# Mutating an antibody Fv against a phosphopantetheine-binding protein

The target was a phosphopantetheine-binding protein from Micromonosporaceae: MSHWIESLFTGLLPEATIAAAVADYPAYRDVDLAELGLESLATMQIAIRMTELFNYEIDYEAFTIGALQTLGGIERQLGLALTEV

Starting Fv, with heavy chain (HC) and light chain (LC) each numbered sequentially: VH: EVQLQESGPSLVKPSQTLSLTCSVTGDSSPNLPLSWIRKFPGNKLEYMGYILFDKPLYYHPSLKSRISITRDTSKNQYYLQLNSVTTEDTATYYCARRSLKYWGQGTSVTVSS VL: DIVLTQSPATLSVTPGDSVSLSCRASQSIDDNLHWYQQKSHESPRLLIKYASQSLSGIPSRFSGSGSGTDFTLSINSVETEDFGMYFCQQSLQFPRTFGGGTKLEIK

A model of the two together, with the target as the first chain:
């Protein structure tokens, strides 16, 4: 399985941007994904991919679109969806 | 650590072109966006636009006919060009990185005869 | 364009007071609201991102709250270095827009 950033963003961000974000995650972690070229409607597609690929369960009472506006926000959401061991 | 520094002329005559440079250090990724913002007298802030790689992806509609944002990849430098300036373009100009988390010190530009 | 209206325009306080600064958006922006401090002759400094998220290196006396259209920056026990301008900024859409600012000054 490819990196979670690759899995979620293929076809939605340029491949060079995806590769750079994987290679230098700290520099990209807090950058607004819209400024990296993510289209406004793609946020819902990201949420769908999170459910399909990572068994993510949306907490509709706590869910905000802002939690998915950066890679750091998405990472935090995936950490909550991944099994606590 | 990320550091940004704006440079350019402090005085420009009306109808001329304003040209500014933003030098970036401590942030080696060319794939990060770089934004330009200006602050008018009276503390009004205006987001002017940004560039990703070599492509300006957004310009403020009021500036679209006059603005150019470019970069030199070999020098990690970014450029703002604003054509046909008027006294209403008098402002402090900033560059910013990582979704406006890091700002340069600003460079004050006066447009006056 | 999304208009951000900050109030009050000026807030005069004594060091040690606790204060709240308001930012109201012309339409819902969910939590896409960020707070900046700008002191004289300095560049803006990001204090709070996404309405309420803290940042490393920002004193804990700064906190943010709100969502939708009404947002608040709170400063618990103002210190002398806190005087200056405070701006809100929205990131829901382009153009990114800023509020007109609140000047925090010594009484």
């Amino acid at each position: 399985m490819s990196h979670w950033i690759e899995s979620l963003f293929t076809g939605l961000l340029p491949e060079a941007t995806i590769a750079a974000a994987v290679a230098d995650y700290p520099a990209y972690r807090d950058v607004d994904l819209a400024e990296l070229g993510l289209e406004s409607l793609a946020t819902m597609q990201i949420a769908i991919r999170m459910t399909e690929l990572f068994n993510y369960e949306i907490d509709y009472e706590a869910f905000t679109i802002g939690a998915l506006q950066t890679l750091g926000g998405i990472e935090r959401q995936l950490g909550l969806a991944l099994t606590e061991v | 650590e990320v550091q940004l520094q704006e440079s350019g002329p402090s005085l420009v005559k009306p109808s001329q072109t304003l040209s500014l440079t933003c030098s970036v250090t401590g942030d080696s990724s060319p794939n990060l966006p770089l934004s330009w913002i200006r602050k008018f007298p009276g503390n009004k802030l205006e987001y002017m636009g940004y560039i990703l790689f070599d492509k300006p992806l957004y310009y403020h509609p009021s500036l679209k006919s006059r603005i150019s944002i470019t970069r030199d990849t070999s020098k990690n430098q970014y450029y703002l060009q604003l054509n046909s300036v008027t006294t209403e373009d008098t402002a402090t100009y900033y560059c910013a990185r990582r979704s406006l988390k890091y700002w340069g010190q600003g460079t004050s530009v006066t447009v006056s005869s | 364009d999304i208009v951000l209206t900050q109030s009050p325009a000026t807030l005069s306080v004594t060091p040690g007071d606790s204060v709240s600064l308001s930012c109201r958006a012309s339409q819902s922006i969910d939590d896409n609201l960020h707070w900046y401090q700008q002191k004289s002759h300095e560049s803006p400094r990001l204090l709070i991102k996404y309405a309420s998220q803290s940042l490393s290196g920002i004193p804990s006396r700064f906190s943010g709250s709100g969502s939708g259209t009404d947002f608040t920056l709170s400063i618990n026990s103002v210190e002398t270095e806190d005087f200056g301008m405070y701006f809100c900024q929205q990131s829901l859409q382009f153009p990114r827009t800023f509020g007109g600012g609140t000047k925090l000054e010594i009484k």

All structures and binding outcomes described here were predicted by computer rather than measured.

## Trial 1: HC 50 and LC 31

Mutating HC tyrosine 50 to glutamine and LC aspartate 31 to asparagine left predicted affinity about level with the baseline, the starting design. In CDR-H2, glutamine packed against the target's Glu35 as tyrosine had, suggesting that the ring was dispensable. In CDR-L1, both aspartate and asparagine only grazed the target. Neither mutation was kept.

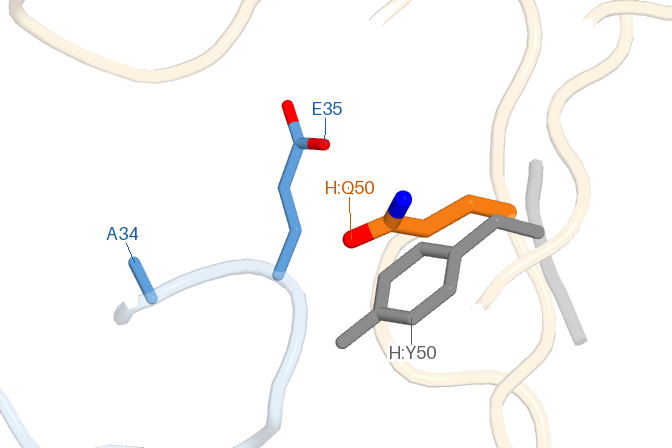
HC tyrosine 50 to glutamine beside target Ala34 and Glu35, with the old side chain gray, the new one orange and target residues blue. Throughout, dashed lines are the polar contacts of just the one model drawn; the text goes by what most predictions agree on, which may be fewer bonds.

## Trial 2: HC 50 and LC 32

With HC tyrosine 50 to glutamine and LC asparagine 32 to valine, predicted affinity rose sharply. HC Gln50 now hydrogen-bonded to the backbone of target Glu35. LC Val32, in CDR-L1, traded a hydrogen bond to target Gln69 for packing against Ile65, a natural hydrophobic partner. Elsewhere, HC Ser28 gained a hydrogen bond to target Asp24, and HC Phe53 settled against target Ala16 and Thr17. Comparison with trial 1 pointed toward the valine, although it was not tested alone. Both mutations entered the baseline.

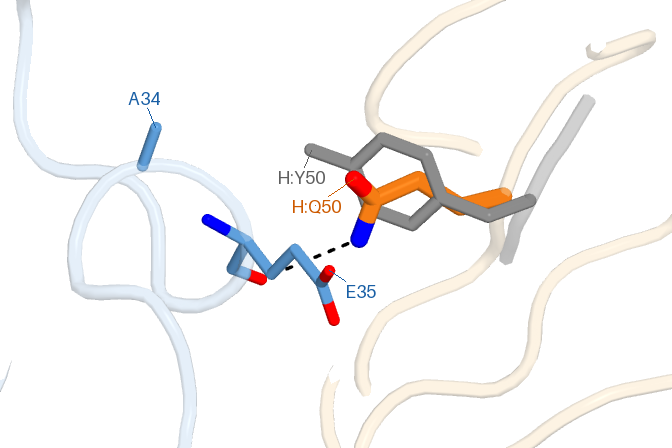
HC tyrosine 50 to glutamine, with target Ala34 and Glu35.

## Trial 3: HC 57 and HC 98

The variant carrying HC leucine 57 to phenylalanine and HC arginine 98 to proline came out behind in the prediction. In CDR-H2, leucine had touched target Glu35 and Gly37, whereas phenylalanine reached only Gly37. In CDR-H3, proline packed against target Val31 instead of Ala27. Several CDR-H1 contacts also disappeared, perhaps because the bulkier ring or the rigid proline altered the fit. The baseline stood.

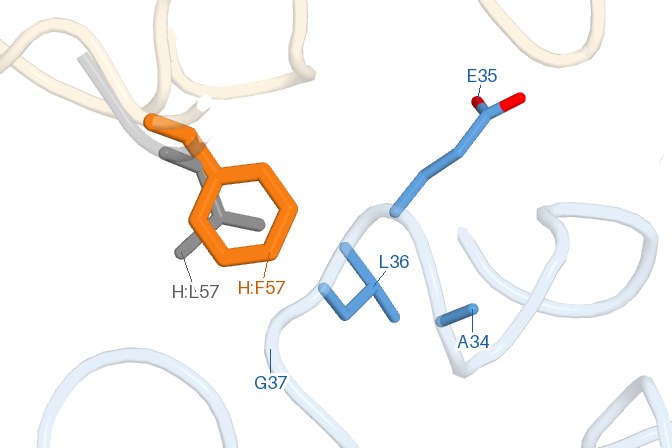
HC leucine 57 to phenylalanine, near target Glu35, Leu36 and Gly37.

## Trial 4: HC 57 and LC 96

Predicted affinity fell steeply with HC leucine 57 to tyrosine and LC arginine 96 to tyrosine. HC Tyr57 exchanged leucine's packing for a hydrogen bond to the backbone of target Ala34. In CDR-L3, LC Tyr96 hydrogen-bonded to target Glu35 but could not replace arginine's salt bridge to Asp32. Removing a positive charge from this acidic patch was plausibly costly, though either mutation could have contributed. Both were discarded.

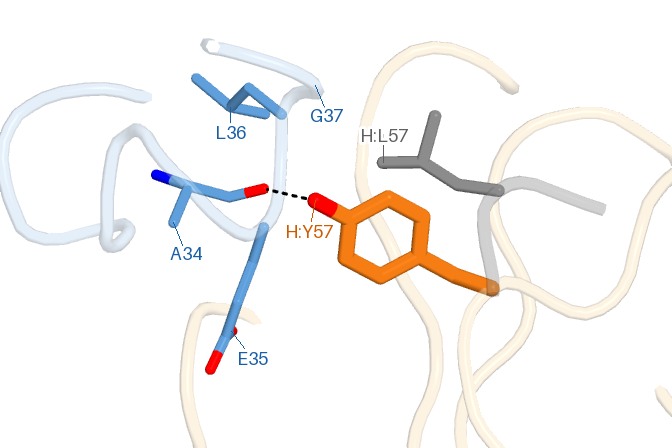
HC leucine 57 to tyrosine, beside target Ala34, Glu35 and Gly37.

## Trial 5: HC 99

HC serine 99 to tryptophan, on its own, put the design far behind in the prediction. This CDR-H3 serine had hydrogen-bonded to target Glu35 and the backbone of Asp32. With tryptophan, no reliable binding arrangement emerged, probably because the large indole could not fit a site suited to a small hydroxyl. Serine stayed.

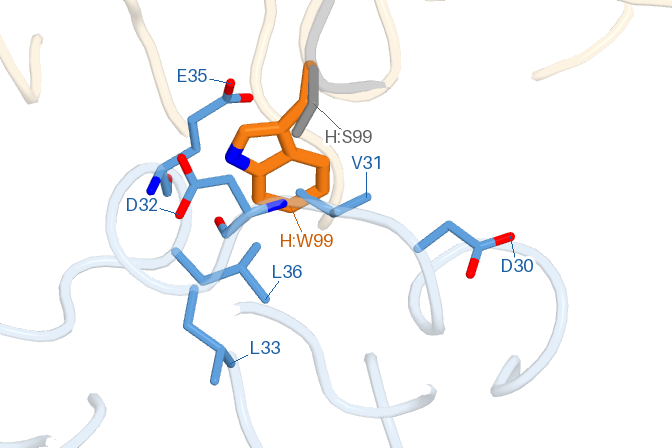
HC serine 99 to tryptophan, laid onto the earlier design's pose near target Asp32 and Glu35.

## Trial 6: HC 29 and HC 32

Combining HC serine 29 to alanine with HC leucine 32 to valine caused a large fall in predicted affinity. In CDR-H1, the serine had hydrogen-bonded to target Tyr28, while the leucine packed against Ala27 and Tyr28. The variant could not be placed on the target with confidence and was dropped. Losing the hydroxyl, shortening the hydrophobic side chain, or both may have loosened the hold on this helix.

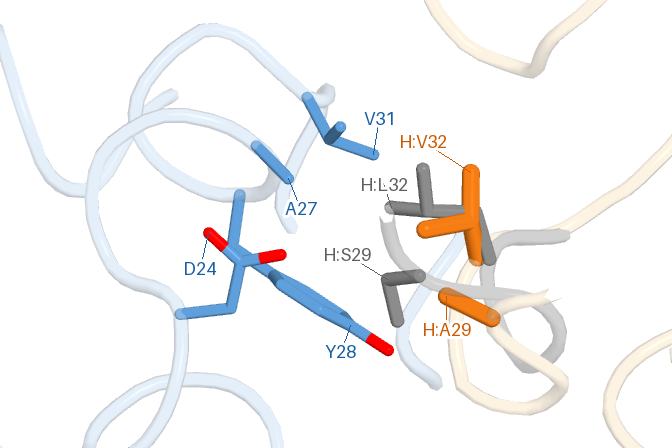
HC serine 29 to alanine and leucine 32 to valine, laid onto the earlier design's pose near target Ala27 and Tyr28.

## Trial 7: HC 52 and HC 53

HC leucine 52 to lysine and HC phenylalanine 53 to tyrosine, both in CDR-H2, lowered predicted affinity. Lysine hydrogen-bonded to the backbone of target Glu35 instead of packing against Leu36, and tyrosine lost phenylalanine's contacts with target Ala16 and Thr17. The binder shifted and formed new salt bridges, which apparently did not repay the lost hydrophobic packing. The baseline was unchanged.

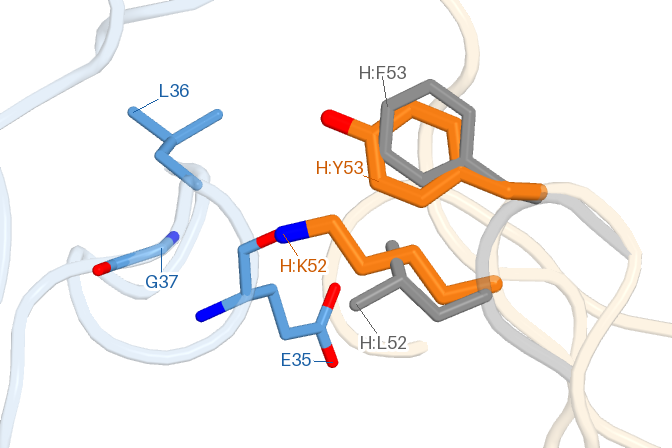
HC leucine 52 to lysine and phenylalanine 53 to tyrosine near target Glu35 and Leu36, with the old binder laid onto the new pose.

## Trial 8: LC 31 and LC 53

Predicted affinity rose with LC aspartate 31 to asparagine and LC glutamine 53 to glutamate. LC Asn31 kept aspartate's packing against target Thr64 and its hydrogen bond to the Gly66 backbone, but lacked the hydrogen bond to Thr64. At LC 53, in CDR-L2, neither residue touched the target consistently. The contacts did not explain the gain. Both mutations were carried forward.

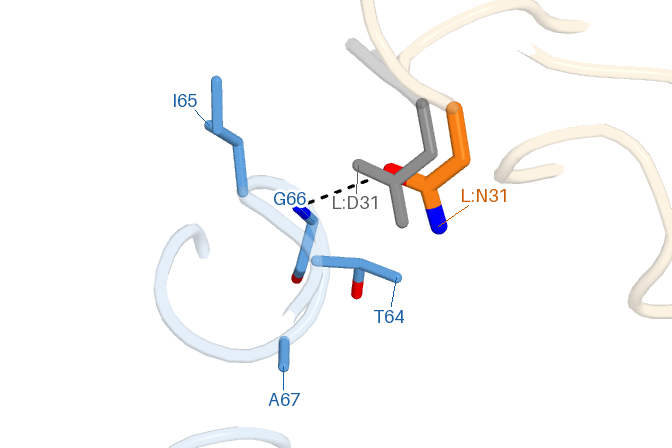
LC aspartate 31 to asparagine, beside target Thr64 and Gly66.

## Trial 9: HC 50 and LC 32

Restoring HC glutamine 50 to tyrosine while changing LC valine 32 to leucine left the design behind in the prediction. Tyrosine added a hydrogen bond to the backbone of target Ala34, and leucine packed against target Ile65 and Gln69 as valine had. However, HC Ser28 lost its bond to target Asp24, hinting that the larger side chains had nudged the binder. Neither was adopted.

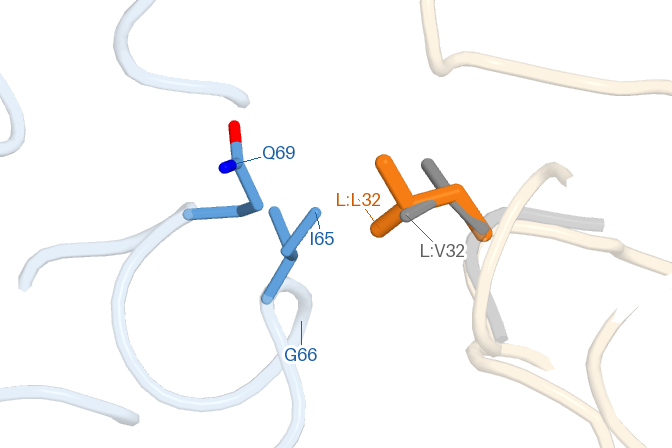
LC valine 32 to leucine, with target Ile65, Gly66 and Gln69.

## Trial 10: HC 53 and LC 94

HC phenylalanine 53 to leucine, paired with LC phenylalanine 94 to threonine, brought predicted affinity down. HC Leu53 touched target Pro14 instead of Ala16 and Thr17. In CDR-L3, LC Phe94 had only brushed target Ala34, and threonine made no lasting contact. The displaced packing at HC 53 seemed the likelier cause, and both phenylalanines were retained.

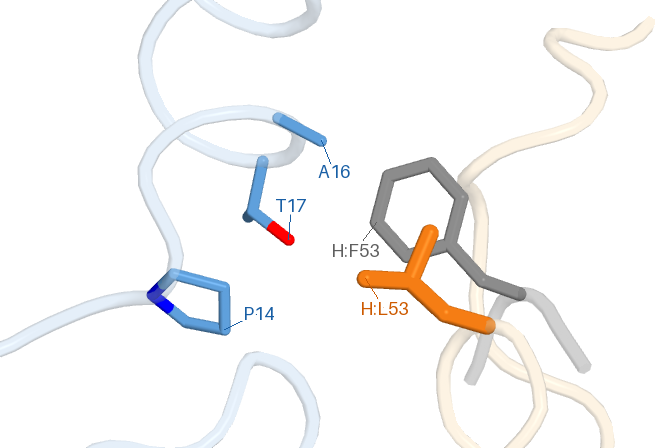
HC phenylalanine 53 to leucine, near target Pro14, Ala16 and Thr17.

## Trial 11: HC 50 and HC 99

Together, HC glutamine 50 to tyrosine and HC serine 99 to asparagine came out far behind in the prediction. Tyrosine again bonded to the target backbone at Ala34 and Glu35. Asparagine bonded to the backbone of target Asp30 and Asp32 but lost serine's hydrogen bond to Glu35. HC Ser28 also let go of target Asp24, so the added backbone bonds may have come at the expense of overall fit. The baseline held.

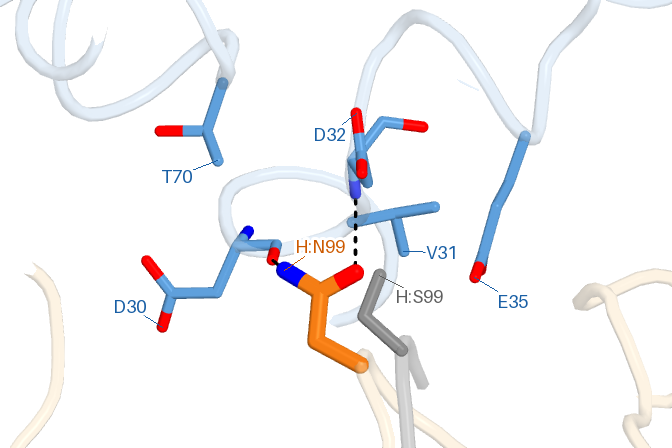
HC serine 99 to asparagine, among target Asp30, Val31, Asp32 and Glu35.

## Trial 12: HC 52 and HC 99

Predicted affinity fell with HC leucine 52 to serine and HC serine 99 to threonine. Threonine preserved both hydrogen bonds, to target Asp32 and Glu35, and added packing. HC Ser52, like the earlier lysine, gave up target Leu36 for a bond to the Glu35 backbone. That repetition suggested a preference for a hydrophobic residue at HC 52, without clearing threonine of blame. Neither mutation was kept.

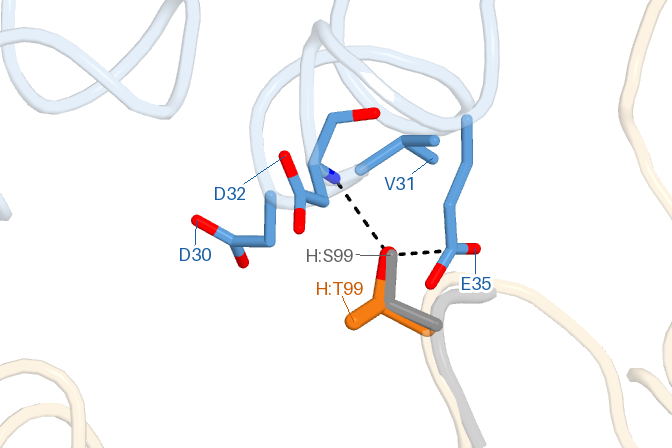
HC serine 99 to threonine, beside target Asp32 and Glu35.

## Trial 13: HC 101

HC lysine 101 to arginine made little difference to predicted affinity. Neither side chain at this CDR-H3 position contacted the target steadily, and the positive charge was conserved, so the interface presumably changed little. Lysine remained.

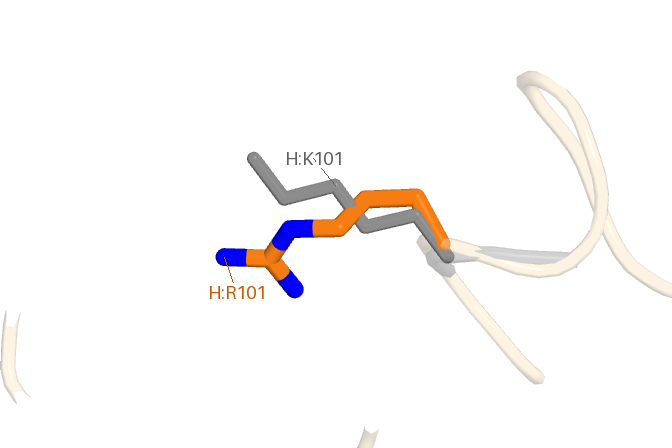
HC lysine 101 to arginine, with no target residue close enough to be drawn.

## Trial 14: HC 50

The single mutation HC glutamine 50 to histidine came out ahead in the prediction. Histidine still packed against target Glu35, though without glutamine's backbone hydrogen bond. Across the interface, LC Glu53 gained a salt bridge to target Arg76. The compact imidazole may have seated the binder better, allowing that distant pair to meet. Histidine joined the baseline.

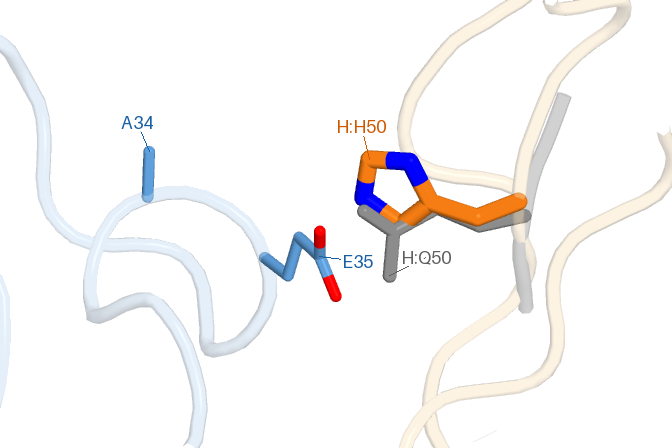
HC glutamine 50 to histidine, with target Ala34 and Glu35.

## Trial 15: HC 98 and LC 50

With HC arginine 98 to isoleucine and LC tyrosine 50 to leucine, predicted affinity held roughly steady. Isoleucine packed against target Asp30 and Val31 in place of Ala27. In CDR-L2, leucine kept tyrosine's contact with target Gly66 but lost Gln69, which instead bonded to the backbone of LC Ser91. These exchanges appeared to balance, and the baseline stayed.

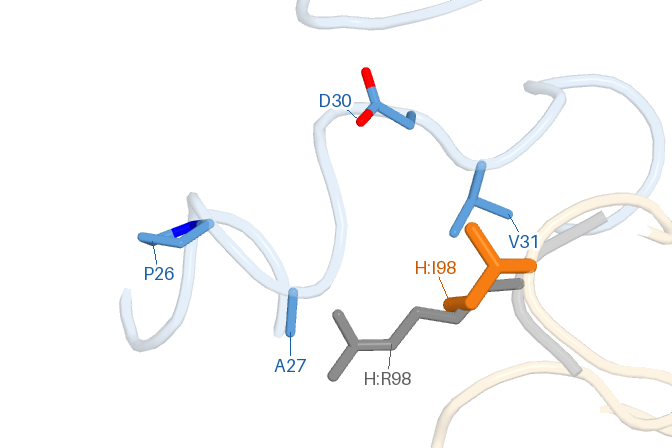
HC arginine 98 to isoleucine, near target Ala27, Asp30 and Val31.

## Trial 16: HC 53 and LC 30

Changing HC phenylalanine 53 to proline and LC aspartate 30 to serine reduced predicted affinity. Proline lost the packing against target Ala16 and Thr17. In CDR-L1, aspartate had packed against target Thr64 and Ile65 and bonded to the Ile65 backbone, whereas serine merely skimmed Gly66. Neighboring LC Asn31 and Val32 lost contacts too. Two separate patches had apparently been weakened, and the variant was set aside.

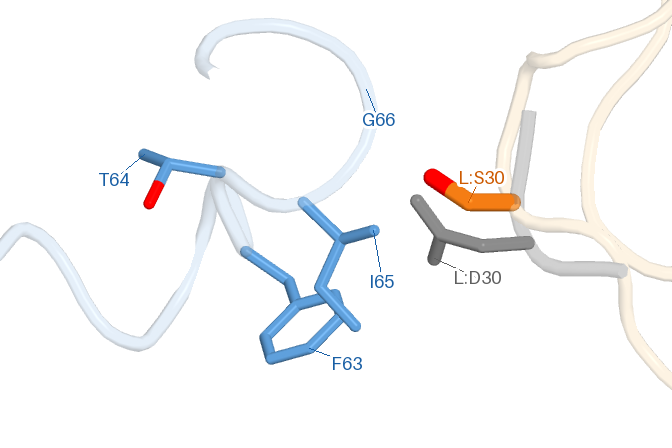
LC aspartate 30 to serine, beside target Thr64, Ile65 and Gly66.

## Trial 17: HC 33 and LC 96

Predicted affinity dropped sharply with HC proline 33 to isoleucine and LC arginine 96 to histidine. The CDR-H1 proline had nestled against target Val31, Glu35 and Leu36, and the arginine had paired with target Asp32. The variant yielded no dependable model of the complex. Isoleucine may have disturbed the loop, and histidine, shorter and mostly neutral, was unlikely to sustain the salt bridge. Both were rejected.

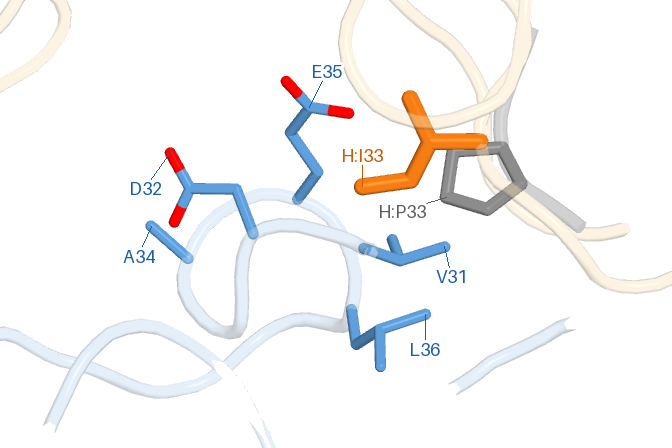
HC proline 33 to isoleucine, laid onto the earlier design's pose near target Val31, Glu35 and Leu36.

## Trial 18: HC 99 and LC 31

HC serine 99 to alanine with LC asparagine 31 to threonine came out behind in the prediction. Lacking a hydroxyl, alanine lost the bond to target Asp32 and bonded to Glu35 only through its own backbone. Threonine still packed against target Thr64 but made neither of the hydrogen bonds that asparagine formed in this baseline, to Thr64 and the Gly66 backbone. Either loss could have mattered, and the baseline was retained.

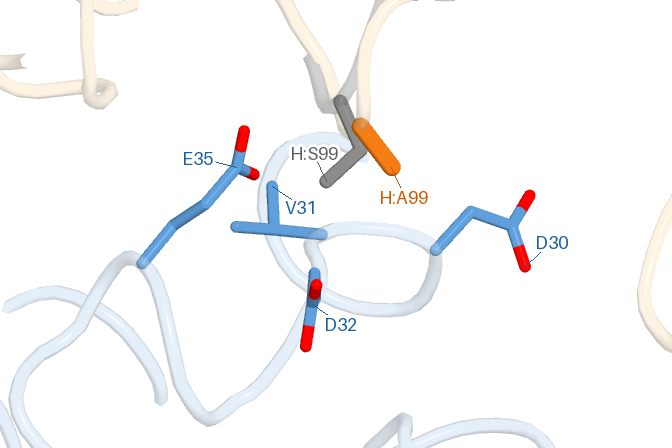
HC serine 99 to alanine, near target Asp32 and Glu35.

## What the predictions favored

The best design, from trial 14, came out far ahead of the start in predicted affinity, with a confidently modelled interface. It carried HC tyrosine 50 to histidine, LC aspartate 31 to asparagine, LC asparagine 32 to valine and LC glutamine 53 to glutamate.

Final sequence: VH: EVQLQESGPSLVKPSQTLSLTCSVTGDSSPNLPLSWIRKFPGNKLEYMGHILFDKPLYYHPSLKSRISITRDTSKNQYYLQLNSVTTEDTATYYCARRSLKYWGQGTSVTVSS VL: DIVLTQSPATLSVTPGDSVSLSCRASQSIDNVLHWYQQKSHESPRLLIKYASESLSGIPSRFSGSGSGTDFTLSINSVETEDFGMYFCQQSLQFPRTFGGGTKLEIK

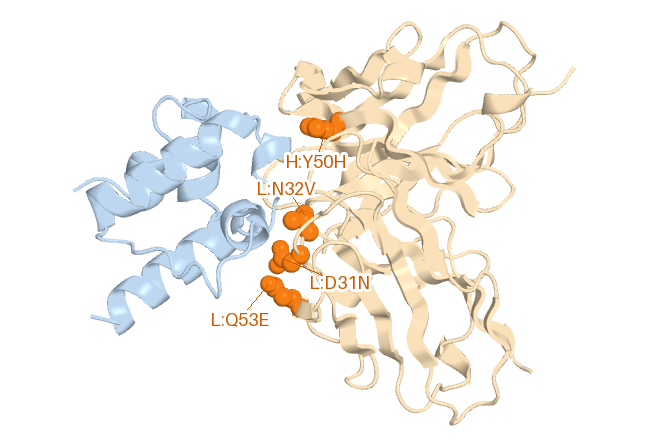
The final complex, with the target pale blue, the binder pale orange and side chains that differ from the start as orange spheres.

At the target's acidic Asp32 and Glu35, the predictions favored a small hydroxyl at HC 99, a positive arginine at LC 96 and histidine at HC 50. Around these, they favored hydrophobic packing: HC Leu32 against target Ala27 and Tyr28, HC Pro33 against target Val31 and Leu36, HC Leu52 against target Leu36, and HC Phe53 against target Ala16 and Thr17. HC Ser28 and Ser29 added hydrogen bonds to target Asp24 and Tyr28.

On the light chain, the favored arrangement placed compact, nonpolar LC Val32 against target Ile65, polar LC Asp30 and Asn31 along target Thr64 to Gly66, and acidic LC Glu53 opposite target Arg76.

The clearest thing to avoid was a bulky residue at HC 99. Evidence from paired mutations, which was less certain, also argued against removing the charge at LC 96, placing polar residues at HC 52 or aromatic ones at HC 57, replacing HC Phe53, and disturbing the CDR-H1 contacts. Extra hydrogen bonds to the target's backbone were no guarantee of higher predicted affinity, particularly when they displaced hydrophobic packing.